A binder for this site on Streptomyces isochorismatase faces a mixed chemical problem: oily leucine, methionine and phenylalanine side chains lie beside positively charged arginines, which are costly to strip of water.

The target sequence is: MNDSTEQTRAAGGPPVTGDQLRATLAGLIGISPDEIEDDANLIHLGLQSLQVMRLATRWRRAGLEVSFGDLAADPTFAAWNDRITRELAKTSA

The starting design, a helical minibinder of 90 residues, is: SKKLNMTKKQKKRYRGLLKKIQKLIKEFDGDSDKINPDIDLSDEKEVEEALEKAFDYYEKNKKEMPEEIAREFHRALIKAFFILVEVAQQ

Here is the predicted structure of the unmutated complex.
């Protein structure tokens, strides 16, 4: 059984948070989601600059106010998850 | 929109990278209007949108670009992104 929600999505889909975001980042880096500690530096784990730009661009196109600078200032799962969660709450209200 | 605290040196480098990207687009596509290097480098939205447009253009066209143009474009994008990293962490 192949559940499409398990695949890392770099394009087109709605923004994700929590476990789905962690799995997306893990897929981009090429590691297990369990290897992404909440405060670990994603760049040190292997996330590439173009991948960060692609994520930010897709989030902005989904209407989230997220800049390259915002992501670069604290490149961790915890920071990115918090930011995207807050942005999604703004658009659902 | 939020103001960026770029130094004079960072502004010169960033605009130079946007001009290089504009030149590469003109060499490939003949159309230099895709990127405007003469933006307000103190304005976060203008700076971010310029890099986003350049990145989007690269992603859509990289497979058709001559290898040398694609390589130079890629390098310019990475260098511009690292300036934003510097600004975000200073």
């Amino acid at each position: 059984m192949n559940d499409s929600t398990e695949q890392t999505r770099a394009a087109g889909g709605p923004p994700v948070t929590g476990d789905q975001l962690r799995a997306t980042l893990a897929g981009l880096i090429g590691i297990s989601p369990d290897e992404i500690e909440d405060d670990a530096n994603l760049i040190h784990l292997g996330l590439q600059s173009l991948q960060v730009m692609r994520l930010a661009t897709r989030w902005r196109r989904a209407g989230l106010e997220v800049s390259f600078g915002d992501l670069a200032a604290d490149p961790t799962f915890a920071a990115w998850n918090d930011r995207i969660t807050r942005e999604l709450a703004k658009t659902s209200a | 929109s939020k103001k960026l605290n770029m130094t004079k040196k960072q502004k010169k480098r960033y605009r130079g990278l946007l001009k290089k990207i504009q030149k590469l687009i003109k060499e490939f596509d003949g159309d230099s209007d895709k990127i405007n290097p003469d933006i307000d480098l103190s304005d976060e939205k203008e700076v971010e949108e310029a890099l986003e447009k350049a990145f989007d253009y690269y992603e859509k066209n990289k497979k058709e670009m001559p290898e040398e143009i694609a390589r130079e474009f890629h390098r310019a994008l990475i260098k511009a992104f690292f300036i934003l990293v510097e600004v975000a962490q200073q």

Every structure and binding change here is a computational prediction, not a laboratory observation. Each round makes substitutions in the best binder so far, called the reference.

Round 1. Binder Glu48, in helix 2, lies against target Ser67 and Phe68 and hydrogen-bonds to the backbone of Phe68 and Gly69. Binder Gln89, in helix 3, bonds to the backbone of target Ala72. Should E48Q with Q89Y be considered a gain-of-binding variant?

Result: No, it is predicted to lose much of its binding. No reliable pose emerges, so disruption of those backbone bonds is only a possible cause.

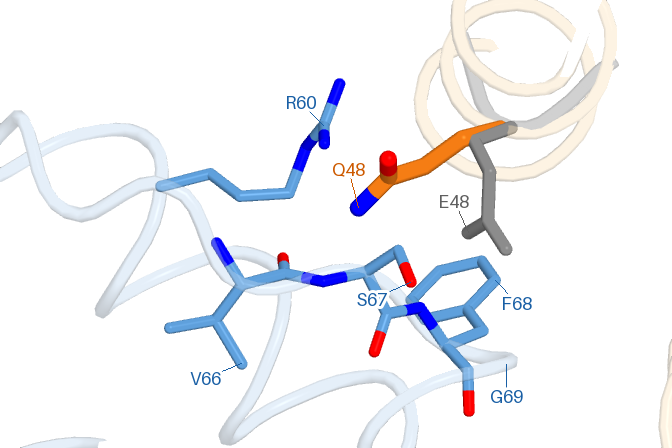
E48Q near target Arg60, Ser67, Phe68 and Gly69, with the old side chain gray, the new one orange and target residues blue. In every panel, a dashed line is a polar contact in that particular model; a bond that most other predictions lack is treated as absent in the text.

Round 2. Binder Glu52, in helix 2, touches target Thr57 and forms a salt bridge with Arg60, while binder Gln89 bonds to target Ala72. What are E52D and Q89F likely to do to binding?

Result: Likely diminish it. The binder shifts, its Asp52 pairing with target Arg54 and Arg61 and its Phe89 resting on target Ala72. Lost contacts with target Phe68 and Gly69 may outweigh the new salt bridges.

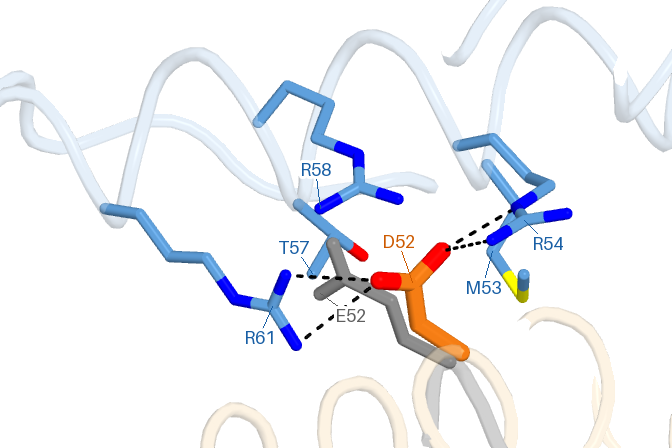
E52D near target Arg54, Thr57 and Arg61.

Round 3. Binder Glu48 meets the target from Ser67 to Gly69, and binder Leu84, in helix 3, touches target Phe68. Can you tell whether E48N with L84M improves or worsens binding?

Result: It improves predicted binding, and both substitutions enter the reference. Asn48 keeps the Ser67 contact and Gly69 bond, and Met84 still meets Phe68. Binder Glu52 now bonds to the backbone of target Phe68, and binder Phe55 also reaches that residue, though binder Gln89 loses its bond. A closer fit around Phe68 may explain the gain, but neither substitution can claim it alone.

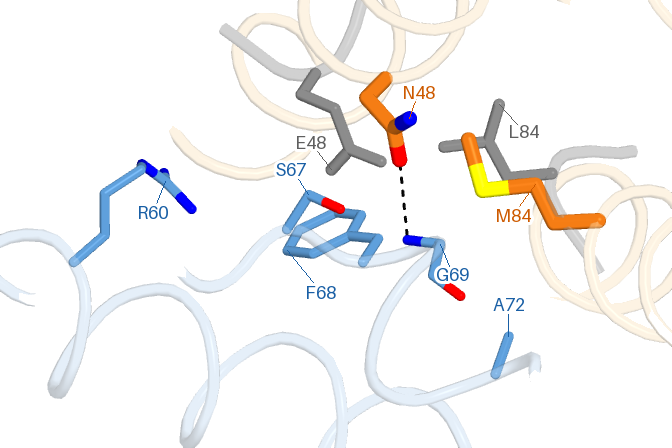
E48N and L84M near target Ser67, Phe68 and Gly69.

Round 4. Binder Glu59, in helix 2, pairs with target Arg54. Binder Phe81, in helix 3, nestles among target Ser49, Val52, Met53, Phe68 and Ala72. Do E59A and F81N compromise binding?

Result: Yes, predicted binding is severely compromised, with no dependable pose. Alanine cannot form a salt bridge, and small, polar asparagine probably suits the oily hollow poorly.

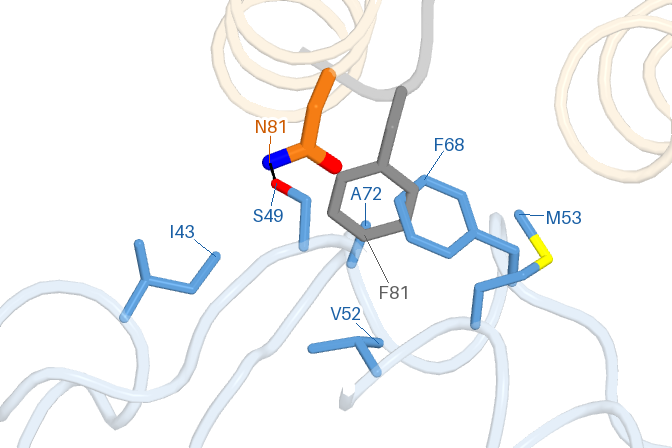
F81N near target Val52, Met53 and Phe68.

Round 5. Binder Glu59 pairs with target Arg54. In binder helix 3, His74 touches target Leu50, and Val85 grazes target Ile43 and Ala72. In which direction do E59Q, H74F and V85L shift affinity?

Result: Downward; affinity likely drops sharply. The binder's placement becomes uncertain, and either the lost charge or crowding by larger side chains could be responsible.

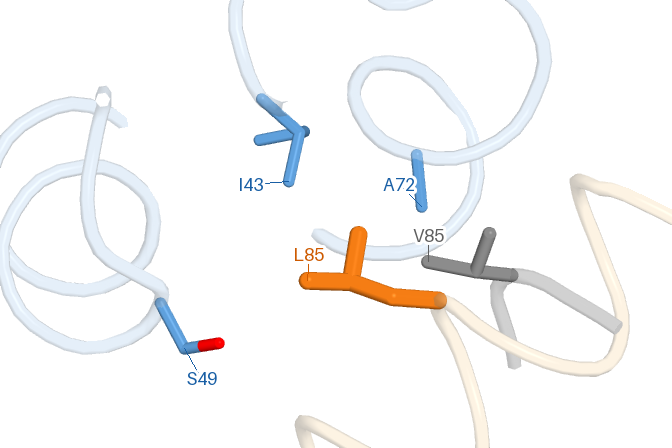
V85L near target Ile43, Ser49 and Ala72.

Round 6. Binder Tyr14, in helix 1, has no lasting target contact, while Phe81 fills the oily hollow and Val85 sits at its edge. Do Y14F, F81K and V85I make this a better binder?

Result: No, a far worse one by prediction, with no convincing complex. Burying a charged lysine in place of the ring is a plausible cause, though it is not tested alone.

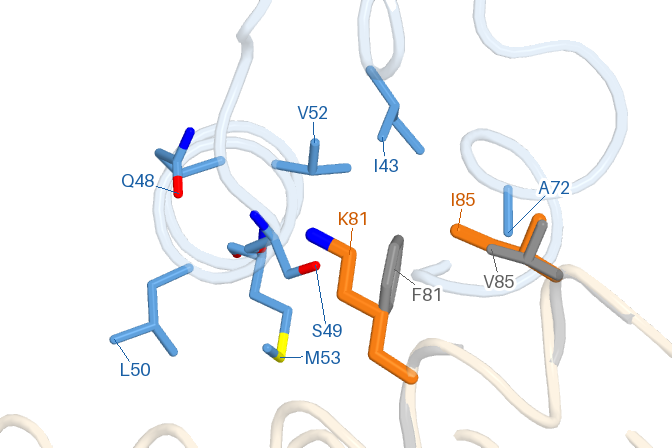
F81K and V85I near target Ile43, Val52, Met53 and Ala72.

Round 7. Binder Asn48 touches target Ser67 and bonds to Gly69. Binder Leu4, in a loop, and Lys79, in helix 3, have no regular target partner. Should L4S, N48E and K79R together be considered a gain-of-binding variant?

Result: No, the computed loss is large. The restored Glu48 keeps the Gly69 bond but not the Ser67 contact, and binder Glu52's bond and Phe55's contact with target Phe68 disappear. This suggests that the shorter asparagine fits better, although binder Ser4 and Arg79, still off the interface, could contribute.

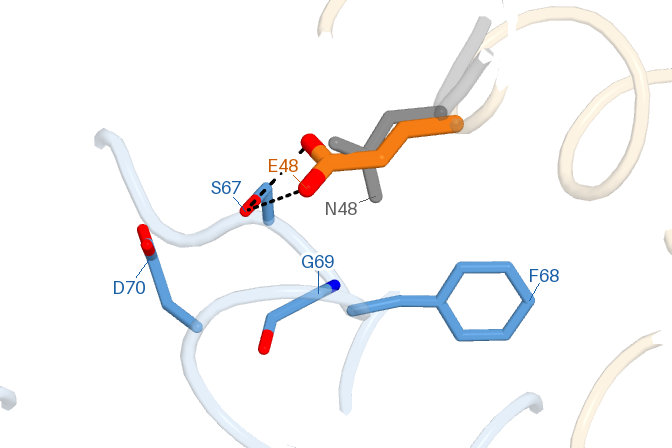
N48E near target Ser67, Phe68, Gly69 and Asp70.

Round 8. Binder Tyr58, in helix 2, brushes target Leu50, and binder Leu77, in helix 3, rests against it. What are Y58K and L77Q likely to do to binding?

Result: Likely diminish it. Lys58 makes no lasting contact, and Gln77 only skims target Met53. The polar replacements probably leave Leu50 less well covered.

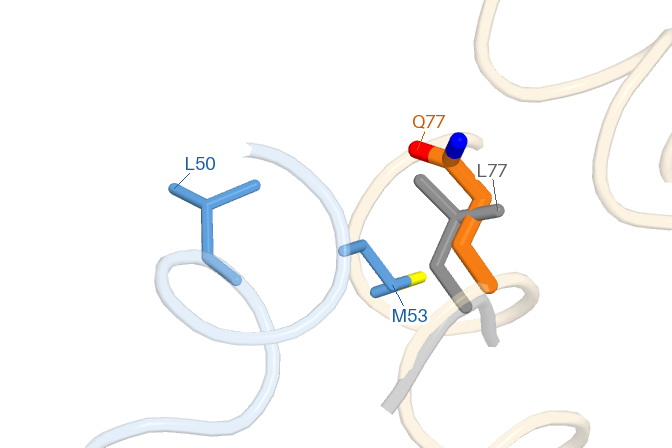
L77Q near target Leu50 and Met53.

Round 9. Binder Phe55, in helix 2, spans target Leu50, Met53, Arg54 and Phe68, and binder His74 also meets Leu50. Does F55D with H74F improve or worsen binding?

Result: It greatly worsens predicted binding, leaving no trustworthy pose. Even with an arginine nearby, aspartate is probably a poor replacement for a broad nonpolar ring. H74F may add to the loss.

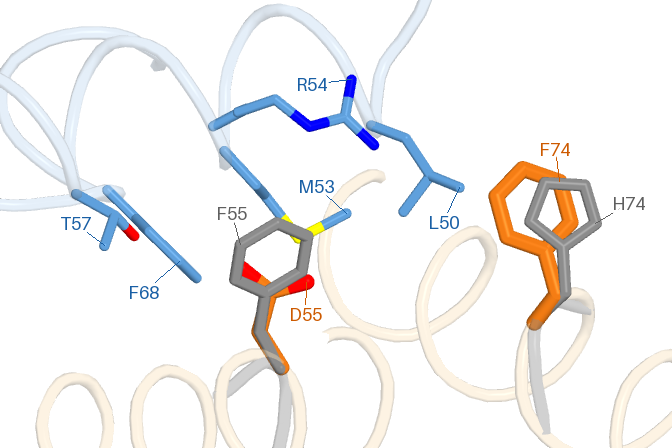
F55D and H74F near target Leu50, Met53, Arg54 and Phe68.

Round 10. Binder Glu52 pairs with target Arg60 and bonds to the Phe68 backbone, while binder Tyr58 grazes target Leu50. Do E52R and Y58N compromise binding?

Result: Yes, computed binding is badly compromised, and the pose is unresolved. Turning an attraction to Arg60 into a repulsion is a likely contributor.

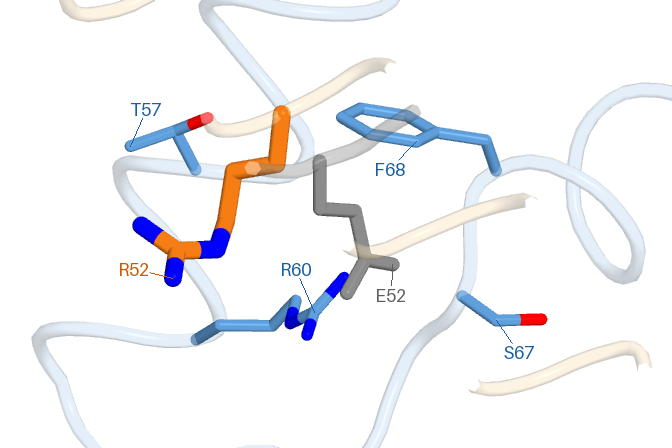
E52R near target Thr57, Arg60 and Phe68.

Round 11. Binder Glu52 and Glu59 pair with target Arg60 and Arg54 respectively, and binder Tyr58 skims target Leu50. Which way do E52D, Y58F and E59D shift affinity?

Result: Downward; affinity likely drops steeply, and no clear binding mode remains. The charges are preserved, so the acids' shorter reach may matter, as might the missing tyrosine hydroxyl.

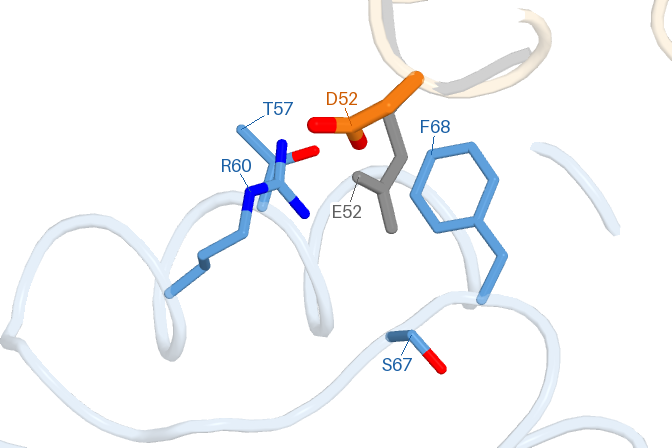
E52D near target Thr57, Arg60 and Phe68.

Round 12. Binder Asp56, in helix 2, pairs with target Arg60 and Arg61. Binder His74 touches target Leu50, and binder Phe81 occupies the hollow. Do D56Q, H74D and F81L make this a better binder?

Result: No, it is predicted to be much worse. Gln56 loses the salt bridges, Asp74 hardly reaches Leu50, and Leu81 gains Leu50 but gives up target Val52 and Ala72. The pose shifts, and bonds to the target backbone at Phe68 and Gly69 vanish. Several losses probably add up.

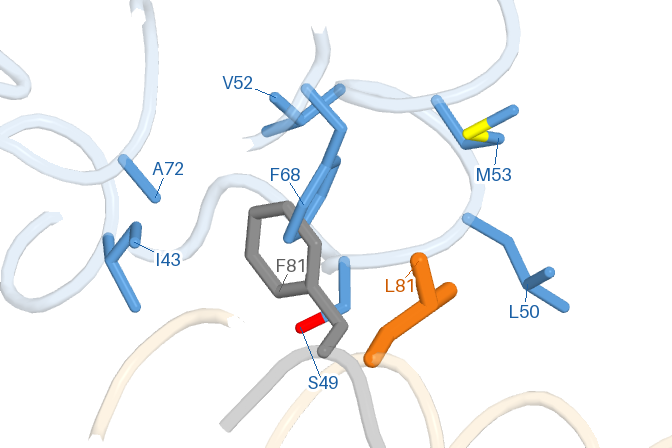
F81L near target Leu50, Val52, Phe68 and Ala72.

Round 13. Binder Glu52 pairs with target Arg60. In binder helix 3, Ile78 touches target Ser49, and Phe81 sits in the hollow. Should E52R, I78Q and F81M together be considered a gain-of-binding variant?

Result: No, a large loss is expected. Arg52 sits against the like charge of target Arg60, Gln78 loses contact, and Met81 reaches target Leu50 but misses Val52 and Ala72. Repulsion and poorer filling seem to outweigh new contacts from binder Val85 and Ala88.

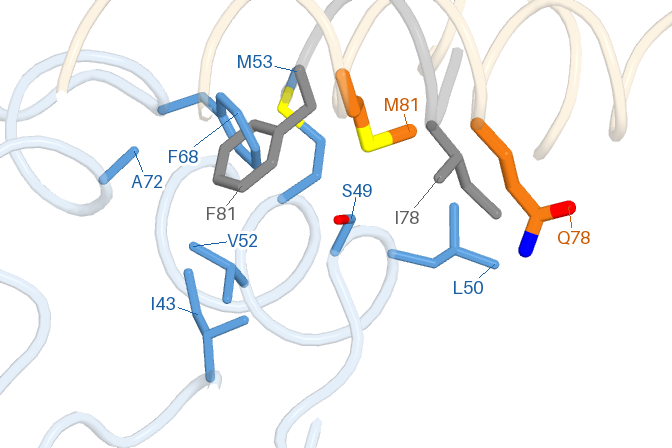
F81M and I78Q near target Ser49, Leu50, Met53 and Phe68.

Round 14. Binder Glu52 holds target Arg60 and Phe68, and binder Phe55 covers target Leu50, Met53, Arg54 and Phe68. Binder Phe82, in helix 3, grazes target Ser49. What are E52D, F55Y and F82Q likely to do to binding?

Result: Likely diminish it greatly. Asp52 keeps the salt bridge but lacks the bond to Phe68, Tyr55 trades target Leu50 and Arg54 for Thr57, and Gln82 still grazes Ser49. Binder Asn48 also loses its bond to target Gly69. Charge pairing alone appears insufficient.

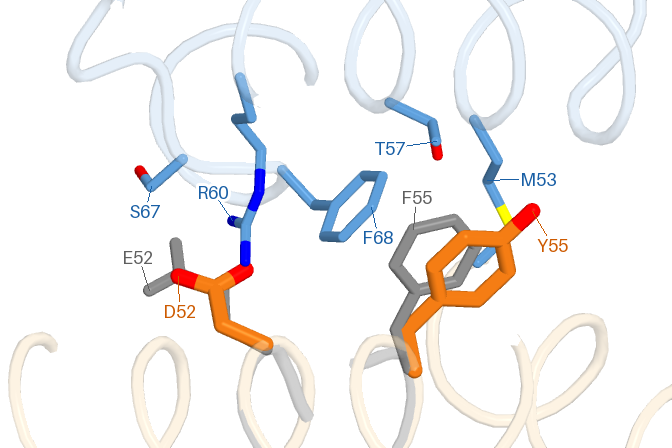
F55Y and E52D near target Met53, Thr57, Arg60 and Phe68.

Round 15. Binder Glu52 again starts against target Arg60 and Phe68, with binder Phe82 just reaching target Ser49. Can you tell whether E52D with F82L improves or worsens binding?

Result: It worsens modelled binding markedly, with no credible pose. Every variant carrying Asp52 has fared worse, which suggests that glutamate's length matters, though E52D never appears alone.

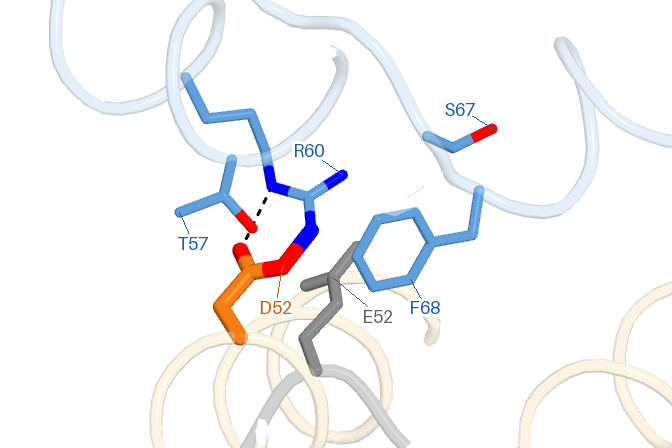
E52D near target Arg60, Ser67 and Phe68.

Round 16. Binder Asn61, in helix 2, and Ala70 and Arg75, in helix 3, make no sustained contact with the target. Do N61Y, A70R and R75E compromise binding?

Result: They don't; they are predicted to strengthen it, and all three join the reference. The new side chains also stay off the interface, so the contacts do not explain the gain.

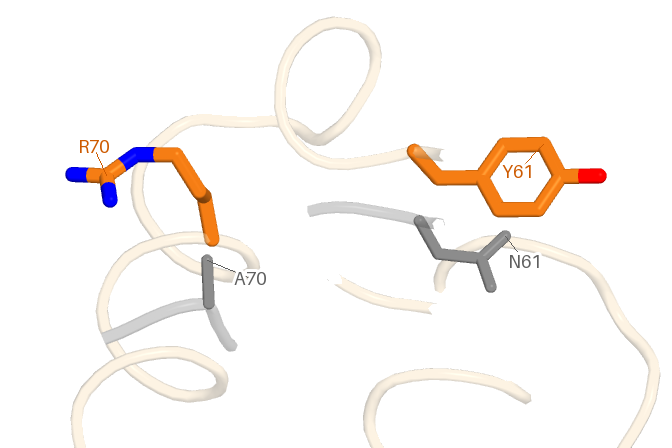
N61Y and A70R, with no target residue close enough to be drawn.

Round 17. Binder Leu51, in helix 2, touches target Phe68, binder Glu52 engages target Arg60 and Phe68, and binder Leu77 covers target Leu50. In which direction do L51K, E52V and L77Y shift affinity?

Result: Downward; affinity likely falls a long way, and the binder cannot be placed with confidence. Valine cannot make glutamate's polar bonds, and lysine and tyrosine may fit poorly where the leucines met oily partners.

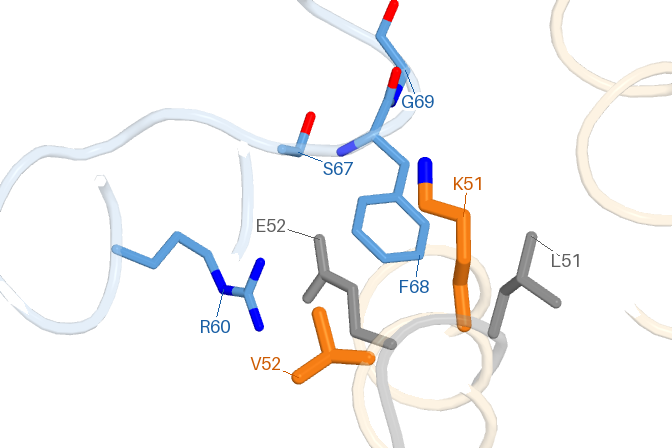
E52V and L51K near target Arg60, Ser67 and Phe68.

Round 18. In binder helix 3, Arg71 has no lasting target contact, and Ile78 now only brushes target Ser49. Do R71K and I78S make this a better binder?

Result: Yes, by prediction they do, and both are carried forward. Ser78 hydrogen-bonds to target Ser49, while Lys71 stays off the interface. Binder Tyr58 and Phe82 settle against target Leu50 and Ser49 respectively. A small hydroxyl partner for Ser49 may allow a closer approach, though a contribution from R71K cannot be excluded.

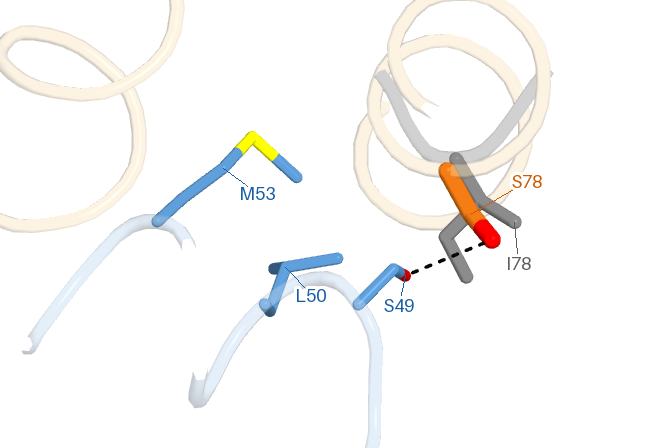
I78S near target Ser49, Leu50 and Met53.

Round 19. Binder Lys3, in a loop, and Val47, in helix 2, have no regular target partner. Should K3V with V47S be considered a gain-of-binding variant?

Result: No, predicted binding is about the same, and the reference stays as it is. Neither new residue engages the target, which may be why so little changes.

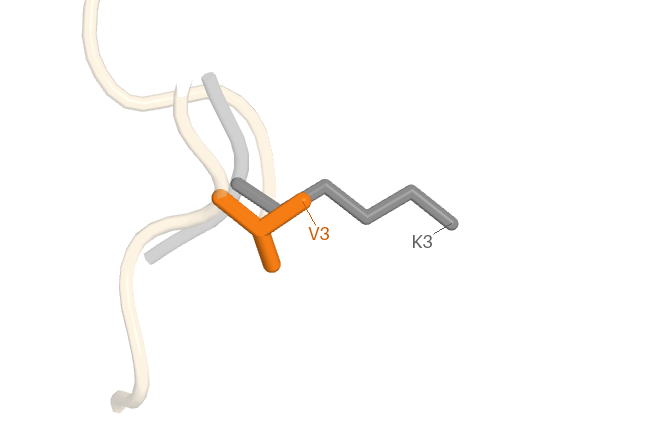
K3V, with no target residue close enough to be drawn.

The best design overall comes from round 18 and is predicted to bind far better than the start. It carries E48N, N61Y, A70R, R71K, R75E, I78S and L84M.

Its sequence is: SKKLNMTKKQKKRYRGLLKKIQKLIKEFDGDSDKINPDIDLSDEKEVNEALEKAFDYYEKYKKEMPEEIRKEFHEALSKAFFIMVEVAQQ

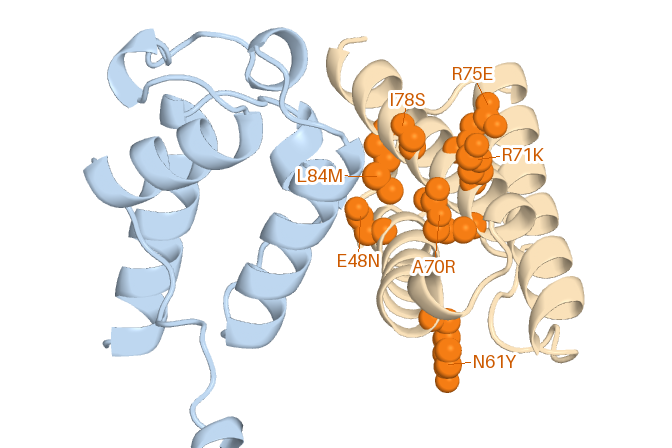
The whole final complex, with the target pale blue, the binder pale orange and side chains that differ from the start as orange spheres.

The predictions favor a nonpolar center built on binder Phe55 and Phe81, whose rings share target Met53 and Phe68. Around them, binder Leu51 and Met84 supply oily contact with target Phe68, binder Tyr58, His74 and Leu77 cover target Leu50, and binder Phe82 meets target Ile43 and Ser49.

At the rim, they favor acids along binder helix 2: Glu52 for target Arg60, Asp56 for target Arg60 and Arg61, and Glu59 for target Arg54. They also favor compact hydrogen-bonding residues, with binder Asn48 at the backbone of target Gly69 and binder Ser78 facing target Ser49.

They disfavor replacing either central phenylalanine, even with a fairly similar residue, as well as making the cover over target Leu50 more polar and shortening, neutralizing or reversing those acids. Because every round combines substitutions, each single-position preference remains an inference.